The patch this binder covers on sporulation initiation phosphotransferase F runs along a helix near the target's N-terminus and across to a loop and the start of a helix near its C-terminus. It is a largely hydrophobic surface with polar and charged side chains around the rim.

Target sequence: MTNKKKILFADDNQGIRKAASFIFPRENTEFYEDGISLDKKLKQSFSNPPDLVITDHEMPGINGGEIIKEYARREEFENTFFILAYGGAEEIGKRAREDGAAAYIRKPYGPVDLKNLIDKLVKS

Starting binder, a 68-residue minibinder: SIEEAFRRTFNRIVKDAEEEDAERFRKGFEELIEEYRASGGKKGENSILQFLAWIAKLIPYLRQKKRQ

Structure prediction before any mutation:
């Protein structure tokens, strides 16, 4: 039951996307390389929202902070955990939390760090 | 060469992996290398570096999961 979570994972680094596919079930996870494609998917998901959205901040088009600001507090996504992965100043993550992100994780991070964060969120 | 360094690093990392996992990692690695070559070595270096860093941390995690 717990491994049936619907996950959207966005990061413009192909190596990170390929490596992340080893920790998330392929049948329940979709990968995105930019904010525009993630945004399009979220616009199509109001009636069937994901359980998790993990987005990198620095992406072409729409950055991850903008995604979170647009979607995280919407009623349709009230049961969706948004997680921001970012580099740079702590204020980026704090702003995402203010905008409704369930968590943030600062780069550099590894797959185990991400898995542990997700487990904490889902089981709490 | 840079590609040779990537291959040495990959081979060192997967020595500790189960054979099935190493095969899956190699497929992903070779796809990234192919793209690096197609760009004439101009693009994809960071993708390969991040992939290697992540699988290095994944291997002990996956082995621990299989023992449970």
């Amino acid at each position: 039951m717990t491994n049936k979570k619907k996950i959207l994972f966005a990061d413009d680094n192909q190596g990170i996307r390929k490596a992340a596919s080893f920790i998330f079930p392929r049948e329940n996870t979709e990968f995105y390389e930019d904010g525009i494609s993630l945004d399009k998917k979220l616009k199509q998901s109001f009636s069937n929202p994901p359980d998790l959205v993990i987005t990198d901040h620095e992406m072409p088009g729409i950055n991850g902070g903008e995604i979170i600001k647009e979607y995280a507090r919407r009623e349709e996504f009230e049961n969706t955990f948004f997680i921001l992965a970012y580099g740079g100043a702590e204020e980026i993550g704090k702003r995402a939390r203010e905008d409704g992100a369930a968590a943030y994780i600062r780069k550099p991070y590894g797959p185990v760090d991400l898995k542990n964060l997700i487990d904490k969120l889902v089981k709490s | 060469s840079i590609e040779e360094a990537f291959r040495r690093t990959f081979n060192r990392i997967v020595k500790d992996a189960e054979e099935e996992d190493a095969e899956r990692f190699r497929k992903g690695f070779e796809e990234l290398i192919e793209e690096y070559r197609a760009s004439g070595g101009k693009k994809g270096e960071n993708s390969i570096l991040q992939f290697l860093a992540w699988i290095a941390k994944l291997i002990p995690y996956l082995r621990q999961k299989k023992r449970q």

All structures and binding effects here are computed, and none is a lab measurement. The binder meets the target with its helices 2 and 3. Each candidate is built on the current lead and compared with it, beginning with the starting design.

With N46S and S47A in helix 3, predicted binding comes out about equal to the current lead. Both original side chains only graze the rim near target Asn13. Ser46 now hydrogen bonds to Asn13 and Ala47 rests against target Gln14, but these small additions bring no clear benefit, so the lead stands.

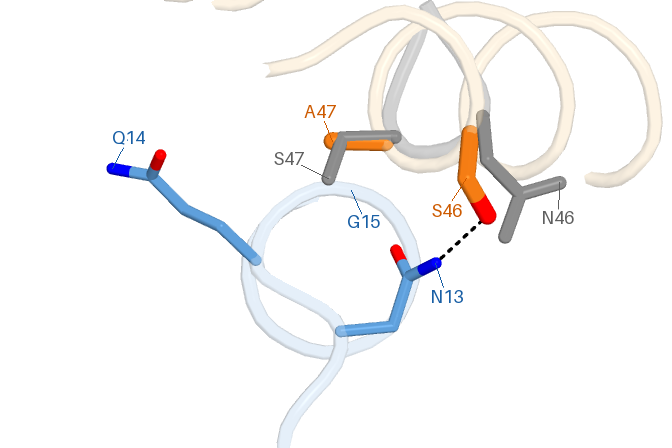
N46S and S47A near target Asn13, Gln14 and Gly15, with old side chains in gray, new ones in orange and target residues in blue. Dashes in these pictures mark polar contacts in a single prediction; the text counts only contacts that most of the models share.

The model says E31S in helix 2 plus W54V in helix 3 weakens the interface severely. Binder Glu31 loses its salt bridge to target Lys18. Binder Trp54 had spanned target Ile16, Ala19, Ala20, Tyr109, Gly110 and Pro111, with a hydrogen bond to the Tyr109 backbone. Valine reaches only Ala19 and Pro111 and has no side-chain donor. Either loss could be costly.

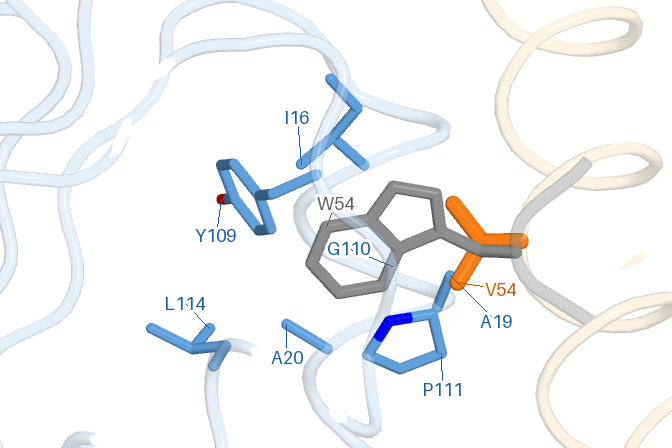
W54V beside target Ile16, Ala19, Tyr109 and Pro111.

The way I read the prediction, F25Q in helix 2 with N46Y is a large loss for binding. No reliable pose emerges, so there are no new contacts to inspect. Removing the binder ring that lies against target Phe22 could hurt, as could putting a bulky tyrosine near target Asn13.

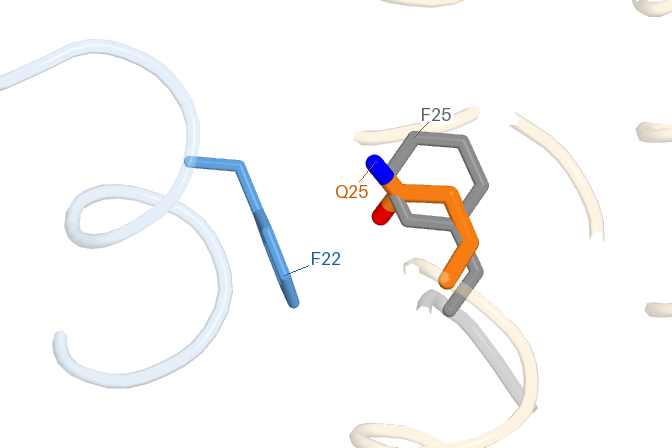
F25Q next to target Phe22.

What happens to computed binding with L32M in helix 2 and Y61W in helix 3 is that it drops sharply. Binder Leu32 covers target Gln14, Gly15 and Lys18, whereas methionine holds only Lys18. Trp61 keeps the tyrosine's contact with target Val112 and adds Lys115. I suspect the lost leucine packing, though the substitutions aren't separated here.

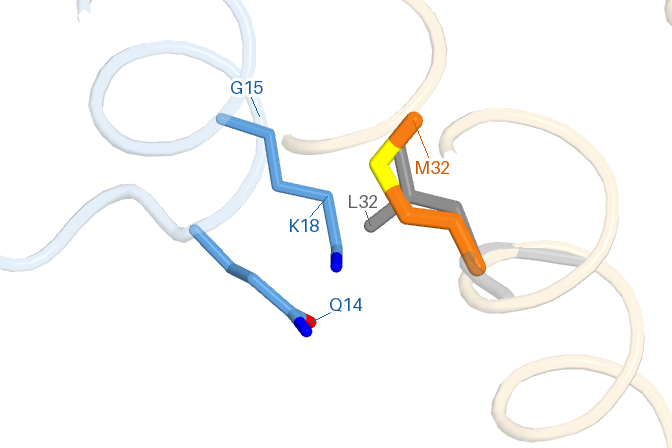
L32M beside target Gln14, Gly15 and Lys18.

With Q50Y and F51L in helix 3, modelled binding comes out far weaker. Tyr50 gives up the glutamine's contact with target Asn13, keeps Ile16 and hydrogen bonds to the Tyr109 backbone. Leu51 retains target Lys18, Ala19 and Phe22 but misses Gly15. Glycine leaves a flat spot on a helix, which a ring may cover better. New contacts from binder Arg24, Ser47 and Ile55 don't rescue the candidate.

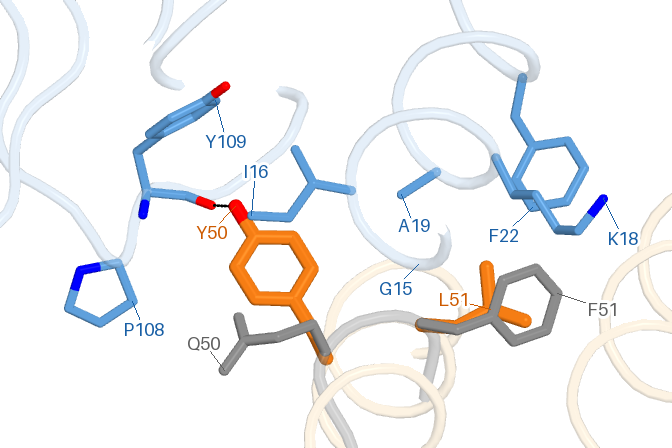
F51L and Q50Y among target Gly15, Ile16, Lys18, Ala19, Phe22 and Tyr109.

The model says F51Y with K57R, both in helix 3, leaves binding about where it was. Tyrosine covers the same target residues as the phenylalanine, Gly15 included, and arginine lies against target Pro111 as the lysine did. Ring and charge are both conserved, which fits the result. Neither substitution is carried forward.

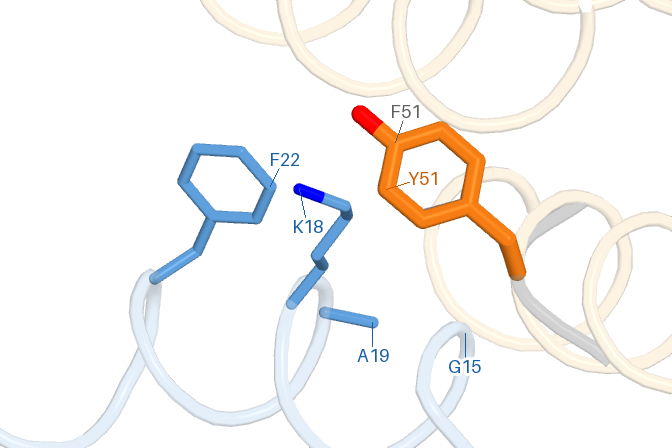
F51Y against target Gly15, Lys18, Ala19 and Phe22.

As I see it, L32F with S47T is a predicted loss for binding. Phe32 touches the same target residues as leucine, and Thr47 settles against target Gln14. However, the salt bridge from binder Glu31 to Lys18 and the hydrogen bond from binder Glu35 to Gln14 both disappear. The extra bulk may be displacing these polar neighbors.

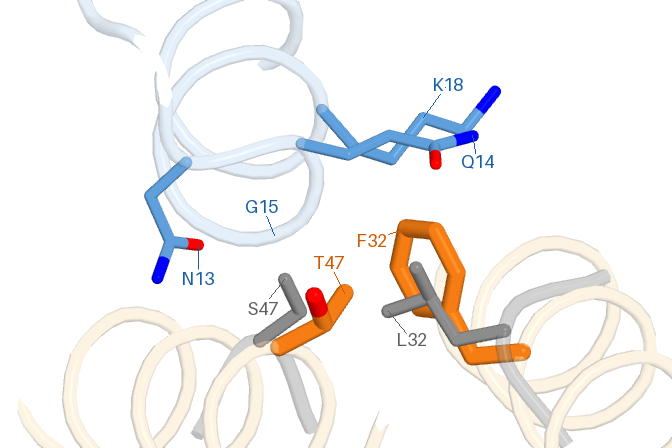
L32F and S47T around target Asn13, Gln14, Gly15 and Lys18.

With G28D in helix 2 and Y61W, predicted binding stays put. Binder Gly28 hardly reaches target Lys18, while aspartate forms a salt bridge with it. Trp61 touches target Ile23, Val112 and Lys115. Binder Leu58 picks up Ala19, but binder Phe51 loses Phe22, and the lead is unchanged. Since Trp61 is tolerated here, L32M looks the likelier cause of the earlier drop.

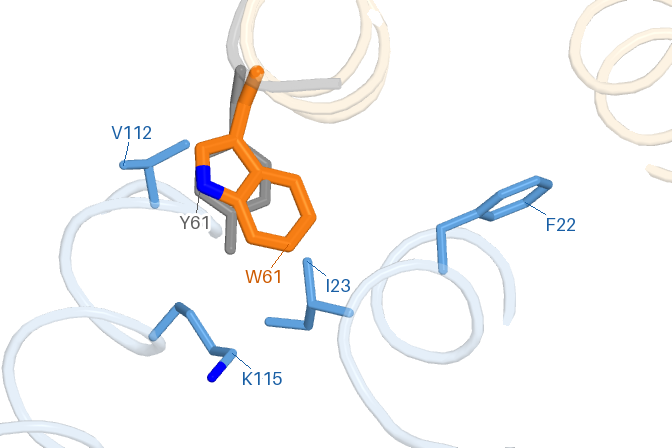
Y61W beside target Phe22, Ile23, Val112 and Lys115.

With G28A and E31M, computed binding comes out much weaker. Both new side chains touch target Lys18, but neither can pair with its charge, and binder Phe51 again loses Phe22. The previous candidate tolerated that last change, so the missing Glu31 salt bridge is my main suspect.

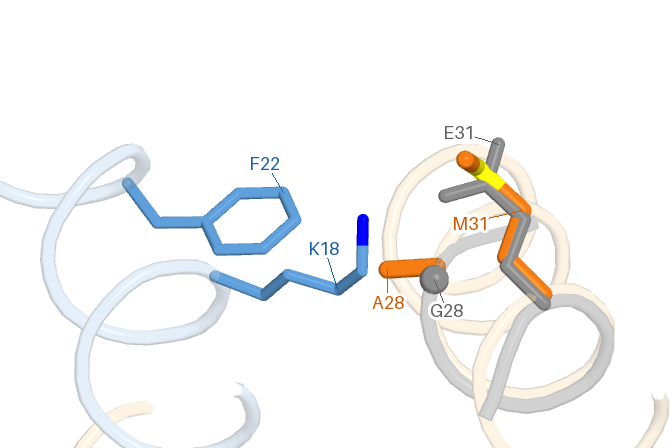
E31M and G28A near target Lys18 and Phe22.

The model says F25L with F51H badly weakens the interface. Leu25 still meets target Phe22 and adds Ala19, but the smaller, more polar His51 keeps only Gly15. Target Lys18 also loses binder Glu31 and Leu32, and Leu32 comes off Gly15. Despite some new rim contacts, the packing along the target helix appears to unravel.

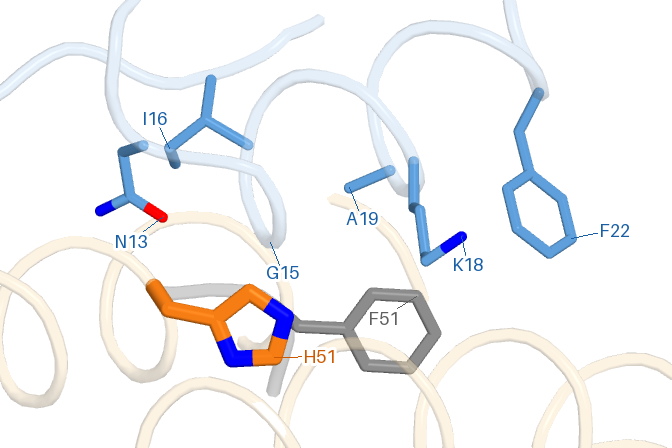
F51H facing target Gly15, Lys18, Ala19 and Phe22.

My reading is that G28L with N46A is a non-event for predicted binding. Leucine reaches target Lys18 and Phe22, while Ala46 stays as marginal to Asn13 as the asparagine was. Binder Phe51 gives up Phe22 and Leu58 gains Ala19, so the packing may be mostly redistributed. The lead stays.

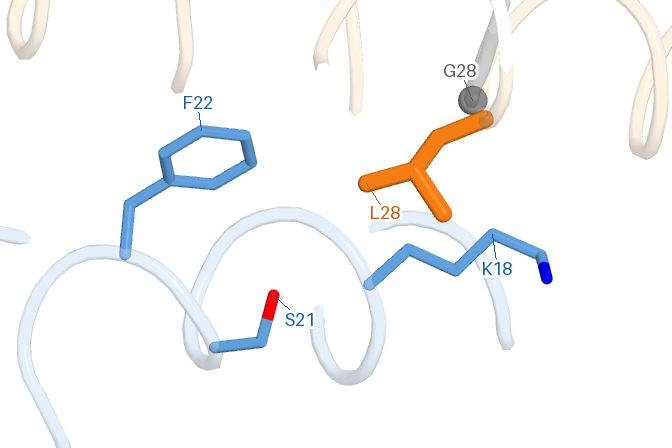
G28L beside target Lys18, Ser21 and Phe22.

What happens to modelled binding with E31K and Q50R is that it falls a long way. Lys31 replaces the salt bridge with a like charge that scarcely touches target Lys18. Arg50 keeps the glutamine's contacts with Asn13 and Ile16. Binder Ser47 gains a hydrogen bond to Asn13, and Leu58 loses Phe22. Once again, losing Glu31 accompanies a large drop.

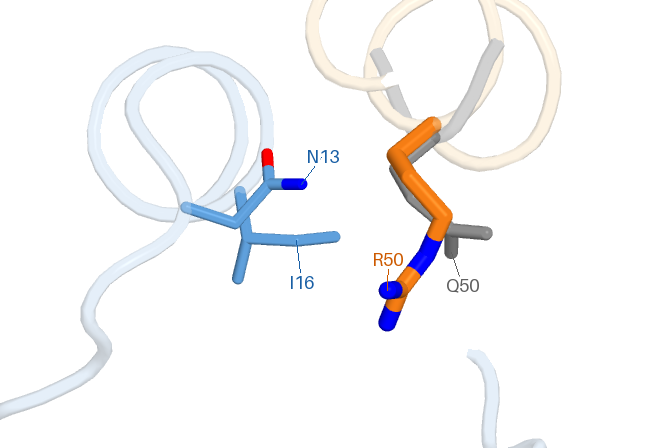
Q50R next to target Asn13 and Ile16.

With G28F and S47D, predicted binding comes out stronger, and this candidate becomes the current lead. Phe28 lies against target Lys18 and Phe22, and as before, binder Phe51 leaves Phe22 while Leu58 gains Ala19. Asp47 turns a glancing contact into hydrogen bonds with target Asn13 and Gln14. It sits near the start of the target helix, where a carboxylate is generally welcome. The gain comes despite binder Arg24 nearing the like-charged target Arg26, and the credit belongs to the pair.

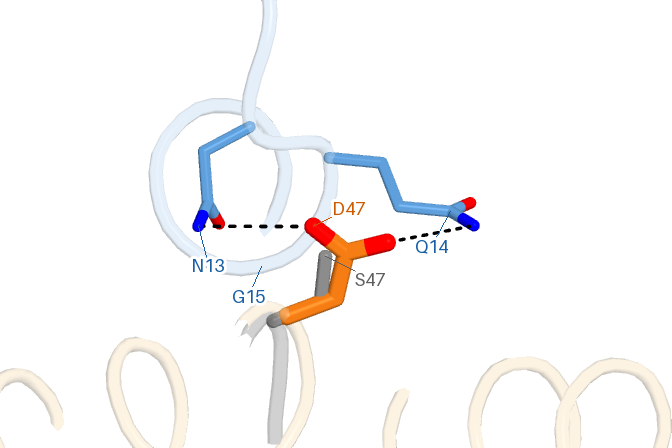
S47D beside target Asn13, Gln14 and Gly15.

The model says F51M with K57L greatly weakens the interface of this new lead. It finds no trustworthy pose, so contacts can't explain the result. Methionine removes the ring over target Gly15, Lys18 and Ala19, and leucine replaces the lysine beside Pro111. The drop at least agrees with the other candidates lacking phenylalanine or tyrosine at binder position 51.

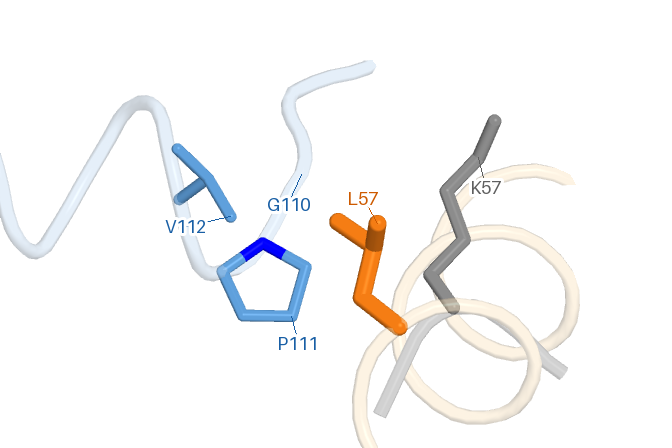
K57L near target Gly110, Pro111 and Val112.

The way I see it, R24K with E35K, both in helix 2, is a large predicted loss. Lys24 stays on target Phe22 and no longer crowds Arg26, but lacks the arginine's hydrogen bond to Ser21. Lys35 still hydrogen bonds to target Gln14, while binder Leu32 slips off Gly15. These modest shifts don't fully explain the drop, though reversing a charge near target Lys18 may contribute.

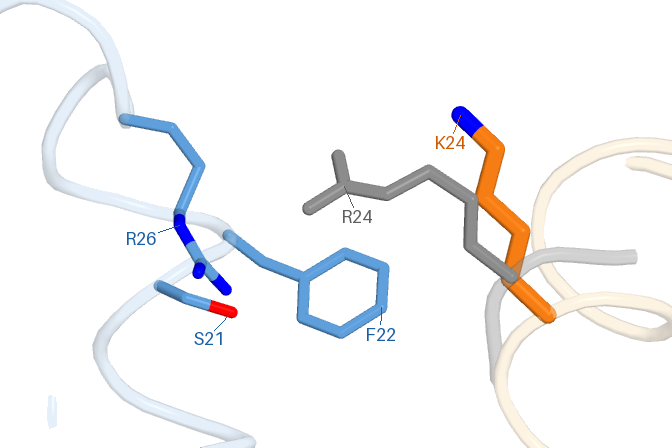
R24K beside target Ser21, Phe22 and Arg26.

What happens to computed binding with A53R and K57E in helix 3 is that it goes up, so both join the lead. Binder Ala53 had no lasting target contact, whereas arginine is long enough to hydrogen bond to the backbone of target Tyr109. Glu57 keeps the contact with Pro111. The new residues are one helical turn apart and might steady each other, but their effects aren't separated.

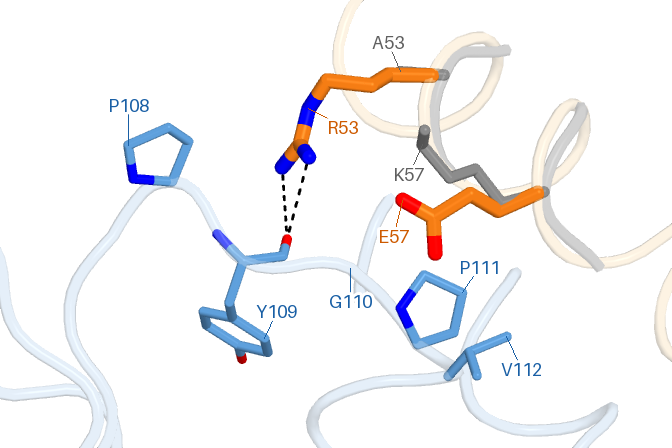
K57E and A53R along target Pro108, Tyr109, Gly110, Pro111 and Val112.

With E35H and Q50F, predicted binding comes out far weaker than for the current lead. His35 loses the hydrogen bond to target Gln14. Phe50 keeps Ile16 but leaves Asn13 for target Lys107, Pro108 and Tyr109, and binder Leu32 comes off Gln14 and Gly15. Binder Lys43 gains a salt bridge to target Asp12 and Asp47 engages Asn13 further, yet these apparently can't replace the hold on the target helix.

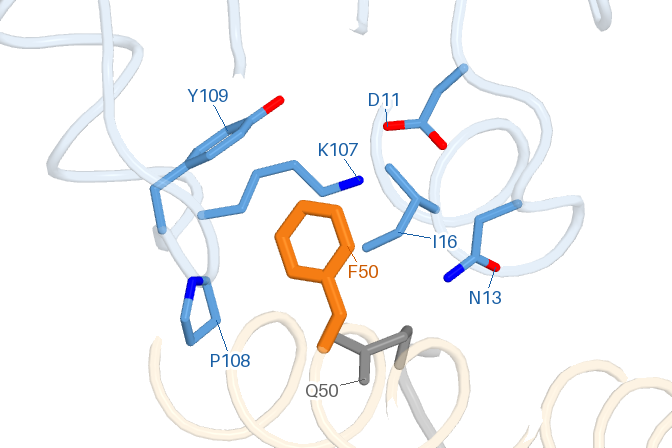
Q50F among target Asn13, Ile16, Lys107, Pro108 and Tyr109.

The model says E20D in helix 2 with F51Y weakens the interface. Neither acid at binder position 20 makes steady target contact, and Tyr51 matches the phenylalanine on target Gly15, Lys18 and Ala19. Binder Asn46 does lose a backbone hydrogen bond to Asn13. Tyrosine was tolerated earlier in a different background, and the contacts leave the cause unclear.

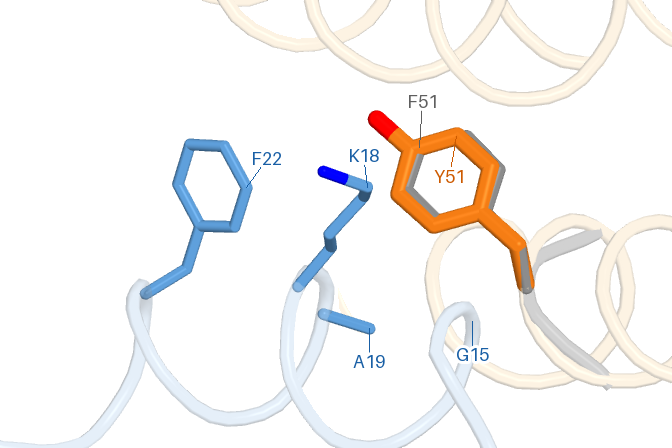
F51Y near target Gly15, Lys18, Ala19 and Phe22.

The best design overall therefore carries G28F, S47D, A53R and K57E. It is predicted to bind better than the starting design, with a confidently modelled interface.

Final sequence: SIEEAFRRTFNRIVKDAEEEDAERFRKFFEELIEEYRASGGKKGENDILQFLRWIAELIPYLRQKKRQ

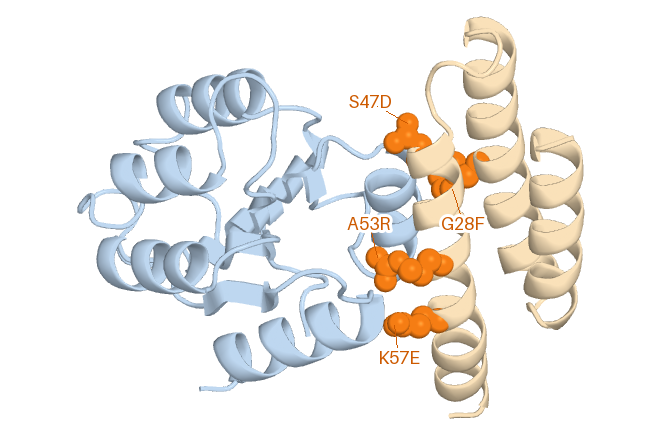
The whole final complex, with the target in pale blue, the binder in pale orange and side chains that differ from the start as orange spheres.

For this target, the predictions favor a hydrophobic center with polar anchors at the rim, bearing in mind that every substitution was tested in a pair. In the center, they favor binder Trp54 between the target helix and the Tyr109 loop, Phe51 over Gly15 and Ala19, Leu32 against Gln14, Gly15 and Lys18, and phenylalanines at 25 and 28 against Phe22. At the rim, they favor binder Glu31 for Lys18, Glu35 for Gln14, Asp47 and Gln50 around Asn13, and Arg53 reaching the Tyr109 backbone, with Glu57 beside it.

They argue against shrinking binder Trp54, putting leucine, methionine or histidine at 51, replacing Leu32, giving up the acids at 31 and 35, or placing an aromatic ring at 50. Extra contacts alone are a poor guide, since several candidates gain some and still lose predicted affinity.